Q: The target is a DUF3223 domain-containing protein: MTSRLLLALREVVTMSYSLGGLAFATKQKVANHASAVLNRAGLGEVLRGSDESFARDLLAHHPEADRKHGAGIFWITVALIPEWGTRNFLVFREDGSIDNWSIKKCINNLRPEGH

The starting minibinder is: MTLEKVKEILKEVAKEVARELGEVSEDAAQDALFSAAPAVLYVINRGGGFAELEKTVRAYAEGVLRIKYKVSEEDAEEAMRLIMESLWRRLQEQ

Computed backbone of the complex, before any changes:
């Protein structure tokens, strides 16, 4: 097996997850990116661009995504969640209702591409 | 500070905002502010300042005004300014 074939096989395996137009080799890299989005966004800022696309795609993987979406997602901000004292995505639905959801559940439910 | 005390303060803030800005009803302002009440309590109890409080209130309340009550971007921004001026002053009086 030539080195070029080994390199090609390795590259096919390294990009298992696609979210918001971004590619990730592992669930841990997805988790690291979510943390980076949460930390660089100002509290109360509406997510824009690739951060918005990433967050929307991640939520879609929640085990209860249909219920969580409800009337549809209007926009997403970053907020301090009182129960845990941590930053999370705060989802505003089209009907004005508000919710947050477990990023951990979303990430745990991710499937490698080819599902 | 208790959640009930926070809600009492937020009711007074909502009344003041509605008196100052006719485009936002007292009910809309109160609904928006109550969505933020647990987070406001959390920030106050951990000693957070004006900047953290404003970001927290904005994260919860602006969307309620804009999406549920159809308040324009301009009026919602003015409402947020009035909210924070009133809320901060009342908290300093506690």
């Amino acid at each position: 097996m030539t080195s070029r074939l080994l390199l090609a096989l390795r590259e096919v395996v390294t990009m298992s997850y696609s979210l918001g137009g971004l590619a990730f080799a592992t669930k841990q890299k997805v988790a690291n990116h979510a943390s980076a989005v949460l930390n660089r966004a100002g509290l109360g800022e509406v997510l824009r661009g690739s951060d918005e696309s990433f967050a929307r795609d991640l939520l879609a993987h929640h085990p209860e995504a249909d219920r969580k979406h409800g009337a549809g997602i209007f926009w997403i901000t970053v907020a301090l969640i009182p129960e845990w004292g941590t930053r999370n995505f705060l989802v505003f639905r089209e009907d004005g209702s508000i919710d947050n959801w477990s990023i951990k559940k979303c990430i745990n439910n991710l499937r490698p591409e080819g599902h | 500070m208790t959640l009930e005390k926070v809600k009492e303060i937020l009711k007074e803030v909502a009344k003041e905002v509605a008196r100052e800005l006719g485009e936002v009803s007292e009910d809309a302002a109160q609904d928006a502010l109550f969505s933020a009440a647990p987070a406001v309590l959390y920030v106050i109890n951990r000693g957070g300042g004006f900047a953290e409080l404003e970001k927290t209130v904005r994260a919860y309340a602006e969307g309620v005004l804009r999406i549920k009550y159809k308040v324009s971007e301009e009026d919602a921004e003015e409402a947020m300014r009035l909210i924070m001026e009133s809320l901060w002053r009342r908290l300093q009086e506690q």

All structures and binding effects here are computed predictions, not measurements.

In the first round, what does leucine in place of the binder's Gly63 do?

A: Computed binding goes down sharply. Gly63, in helix 3, just grazes the target's Trp75 and Phe92, and with leucine no reliable binding arrangement emerges. There is probably too little room for a large side chain, so glycine stays.

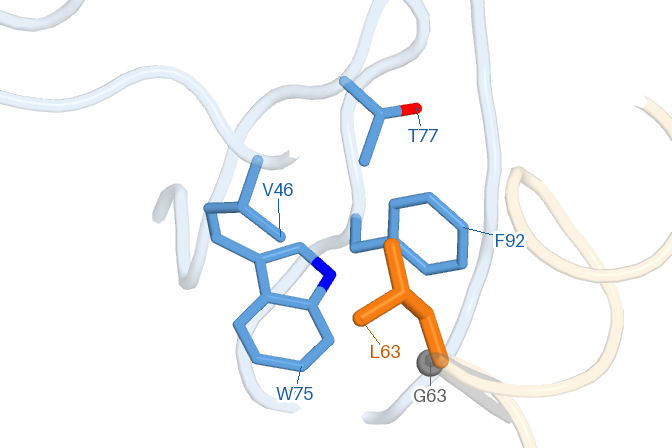
Leucine (orange) in place of Gly63 (gray), overlaid on the earlier pose near target Trp75 and Phe92 (blue). Dashes in these pictures mark polar contacts in a single prediction; only those that persist from model to model count as bonds in the text.

Q: What about proline in place of Lys55?

A: It is predicted to be beneficial, giving the best design so far. Both residues rest against the target's Leu43 from helix 3. Compact, nonpolar proline may suit that leucine better than flexible, charged lysine does.

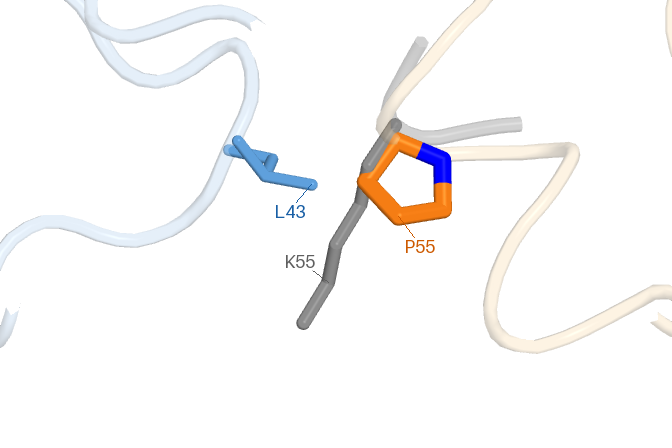
Proline in place of Lys55, beside target Leu43.

Q: Building on that, leucine in place of Ala39?

A: This is expected to be a much weaker binder and is dropped. Ala39, in helix 2, sits against the target's Pro82, whereas the variant cannot be placed with confidence. The fit there may be too tight for leucine.

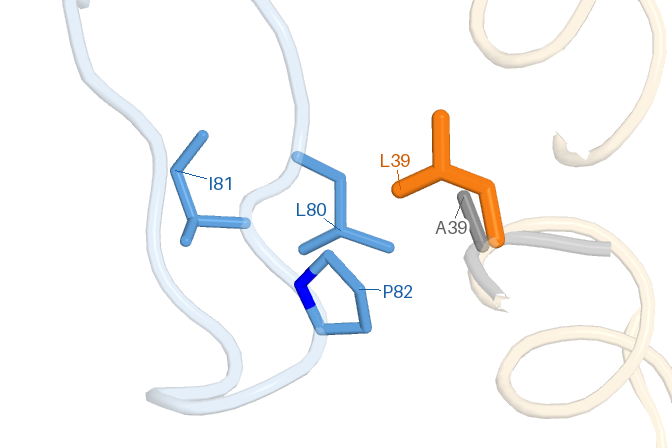
Leucine in place of Ala39, overlaid on the earlier pose near target Leu80, Ile81 and Pro82.

Q: And lysine in place of Ala59?

A: It is predicted to be neutral, so alanine stays. Ala59, in helix 3, touches the target's Ala79. With lysine the binder sits differently, and the new side chain meets the target's Pro82 and forms a salt bridge with its Glu83, apparently for no net gain.

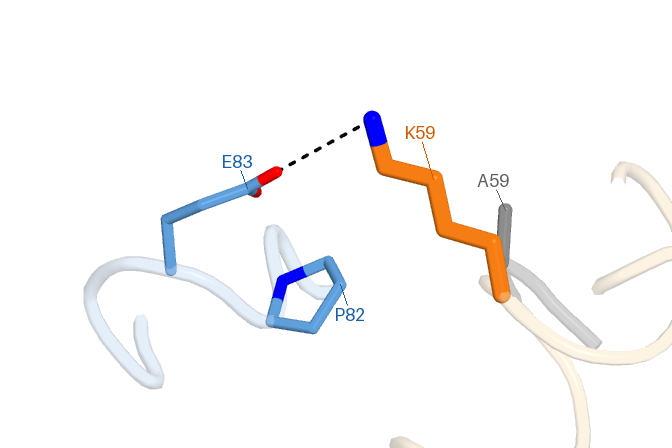
Lysine in place of Ala59 near target Pro82 and Glu83, with the old binder overlaid on the new pose.

Q: How does valine in place of Ile44 fare?

A: Computed binding goes up, and valine is kept. Neither residue at this helix 2 position makes lasting contact with the target, so the contacts don't explain the gain.

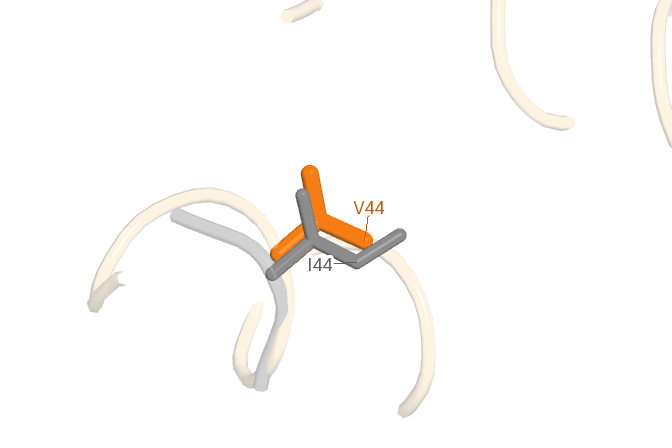
Valine in place of Ile44, with no target residue nearby.

Q: Asparagine in place of Arg46?

A: This is expected to be a stronger binder and becomes the best design so far. Helix 2 loses a positive charge, but neither residue steadily touches the target, leaving the cause unclear.

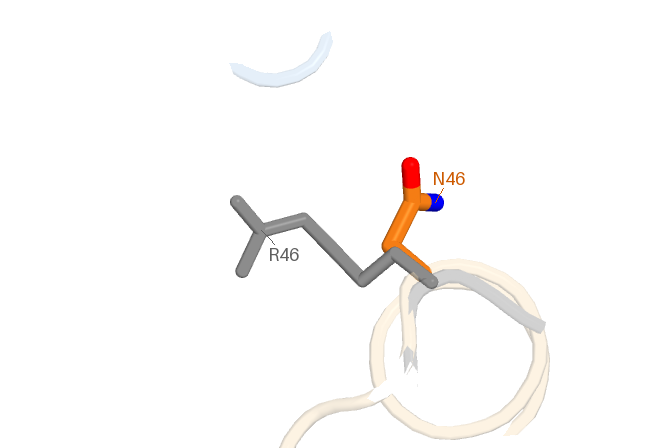
Asparagine in place of Arg46, with no target residue nearby.

Q: What happens with isoleucine in place of Val43?

A: It is predicted to diminish binding, so valine stays. Val43, in helix 2, only brushes the target's Leu80. Isoleucine makes fuller contact, but the binder's Ala39 loses touch with the target's Pro82. The extra bulk may nudge the helix.

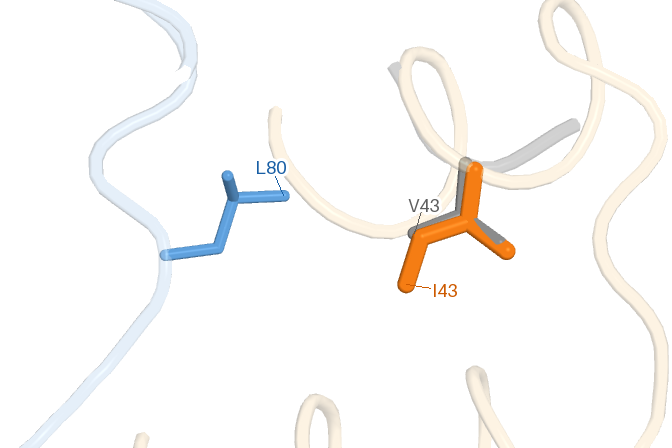
Isoleucine in place of Val43, beside target Leu80.

Q: And asparagine in place of Ile67?

A: Computed binding goes down, and isoleucine is retained. From helix 3, Ile67 nestles among the target's Phe74, Trp75, Phe92, Glu94 and Gly96. With asparagine the binder repositions, and this residue hydrogen-bonds to the backbone of target Pro82 and touches Glu83. The aromatic patch probably prefers a hydrophobic partner.

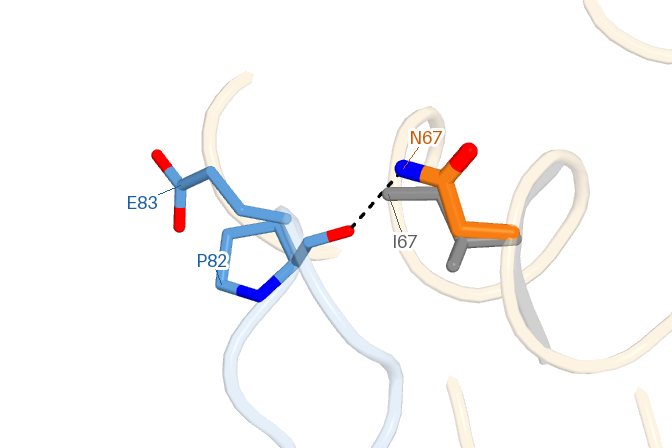
Asparagine in place of Ile67 near target Pro82 and Glu83, with the old binder overlaid on the new pose.

Q: What does lysine in place of Val43 do?

A: It is predicted to be highly deleterious and is discarded. Like isoleucine, lysine presses on the target's Leu80 while the binder's Ala39 parts from target Pro82. Placing a charge beside leucine may add to the cost of a larger side chain.

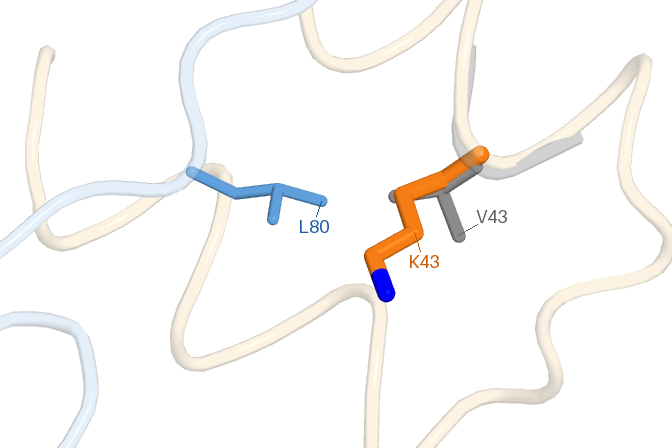
Lysine in place of Val43, beside target Leu80.

Q: Methionine in place of Tyr60?

A: Computed binding goes down steeply, so tyrosine stays. Tyr60, in helix 3, lies against the target's Ala79 and Leu90 and hydrogen-bonds to the backbone of its Leu80. Methionine has neither ring nor hydroxyl, which may be why no dependable complex is predicted.

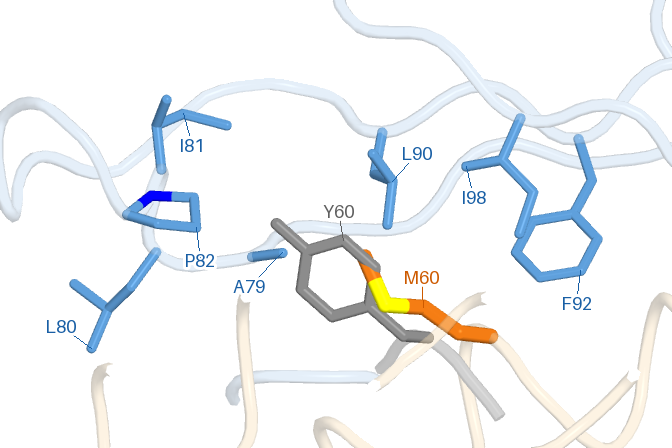
Methionine in place of Tyr60, near target Ala79, Leu80 and Leu90.

Q: What about a round with both tyrosine in place of Gly63 and lysine in place of Arg66?

A: The pair is predicted to diminish binding greatly, and neither is kept. Arg66, in helix 3, leans on the target's Trp75, which Gly63 grazes, but the variant's placement is uncertain. Crowding at 63 would fit the leucine result, though the two effects cannot be separated.

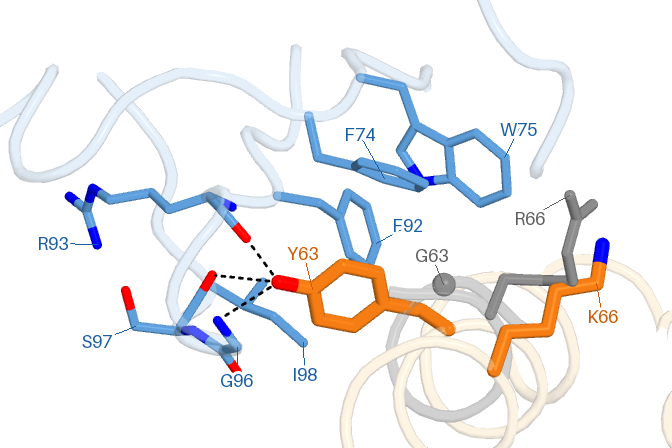
Tyrosine in place of Gly63 and lysine in place of Arg66, near target Phe74, Trp75 and Phe92.

Q: And tyrosine in place of Ser35?

A: This is expected to be a far weaker binder, so serine stays. Ser35, in helix 2, skims the target's Ile98. Tyrosine settles against it, but the binder's Ala39 loses target Pro82. The large ring may push the helix out of position.

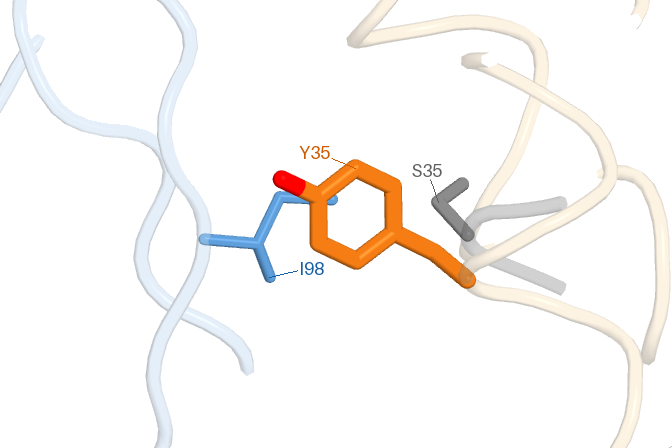
Tyrosine in place of Ser35, beside target Ile98.

Q: How about aspartate in place of Ser35 with asparagine in place of Thr56?

A: Together they are predicted to be neutral and are not carried forward. Before and after, position 35 lightly touches the target's Ile98, and position 56, in helix 3, brushes its Leu43 and Leu80. The binder's Ala39 loses target Pro82 here too, so that loss alone probably doesn't explain the earlier setbacks.

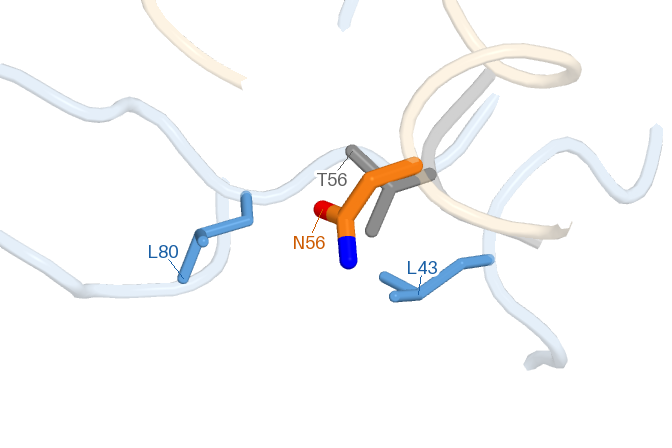
Asparagine in place of Thr56, near target Leu43 and Leu80.

Q: Isoleucine in place of Val57 with tyrosine in place of Glu62?

A: These helix 3 substitutions are predicted to boost binding, and both join the best design so far. Glu62 has no lasting target contact, whereas tyrosine lies against the target's Trp75. Position 57 has none either way. The aromatic pairing plausibly helps, but neither substitution is tested alone.

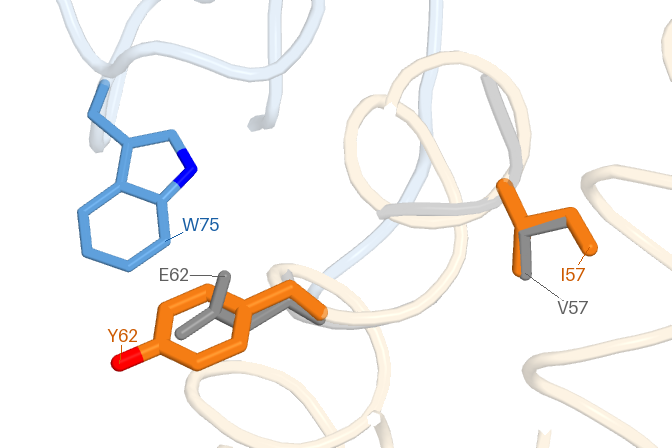
Tyrosine in place of Glu62 and isoleucine in place of Val57, with target Trp75.

Q: What about phenylalanine in place of Tyr42 with lysine in place of Ala59?

A: Computed binding goes down sharply, and both are dropped. Tyr42, in helix 2, contacts the target's Leu80, Pro82 and Gly85, while Ala59 touches target Ala79 and makes a backbone hydrogen bond to target Thr77. The variant has no reliable placement. Lysine alone is neutral in an earlier design, which hints that the tyrosine hydroxyl matters, but either substitution or their combination could be responsible.

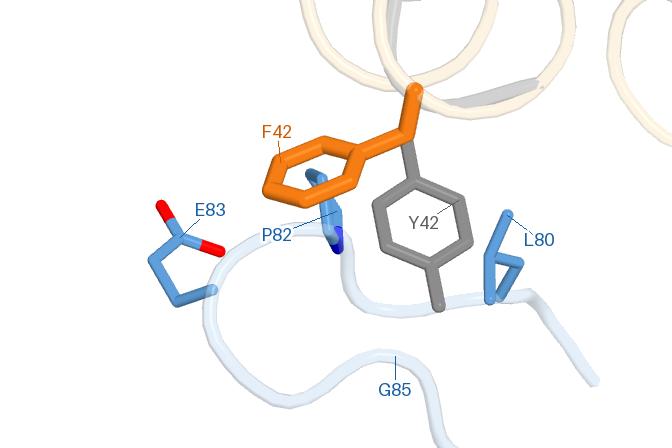
Phenylalanine in place of Tyr42, overlaid on the earlier pose near target Leu80, Pro82 and Gly85.

Q: And leucine in place of Ala59 with methionine in place of Gly63?

A: The pair is predicted to be severely deleterious and is set aside. Ala59 faces the target's Thr77 and Ala79, and Gly63 its Trp75 and Phe92. With both enlarged, no convincing complex emerges, perhaps because bulk at either site holds helix 3 off the target's strands.

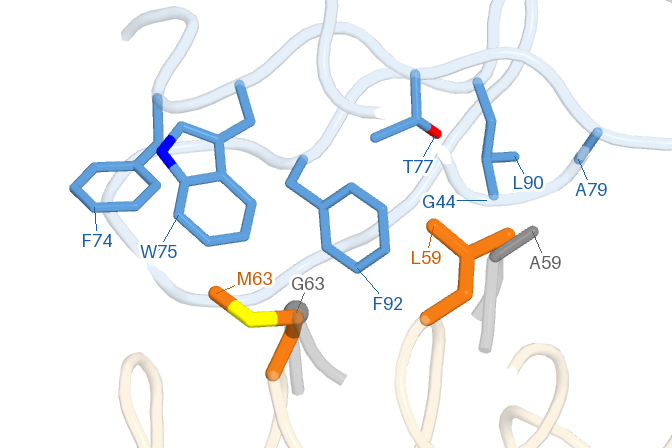
Leucine in place of Ala59 and methionine in place of Gly63, near target Trp75, Thr77, Ala79 and Phe92.

Q: Which design is best overall?

A: The one carrying Val44, Asn46, Pro55, Ile57 and Tyr62. It is expected to be a much stronger binder than the start, and its interface is predicted with confidence.

Its sequence is: MTLEKVKEILKEVAKEVARELGEVSEDAAQDALFSAAPAVLYVVNNGGGFAELEPTIRAYAYGVLRIKYKVSEEDAEEAMRLIMESLWRRLQEQ

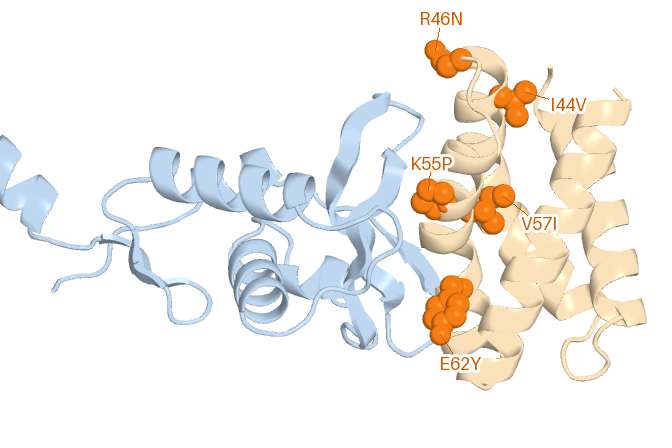
The whole final complex, with the target pale blue, the binder pale orange and side chains that differ from the start as orange spheres.

Q: What does this target want from a binder?

A: The predictions favor a largely hydrophobic helix 3 lying close against the target's strands. That means tyrosine at 60, to meet target Ala79 and Leu90 and hydrogen-bond to the Leu80 backbone, and hydrophobic Ile67 against target Phe74, Trp75 and Phe92. The binder's Tyr62 and Arg66 also contact that tryptophan, and proline at 55 suits target Leu43. On helix 2, Pro38, Ala39 and Tyr42 gather around target Pro82.

They also favor staying small where space seems tight: glycine at binder position 63, alanine at 39, valine at 43, a short side chain at 35 and, less certainly, alanine at 59. They argue against adding bulk at those sites, making position 67 polar or giving up Tyr60. Fuller contact at one residue can still come with weaker predicted binding overall.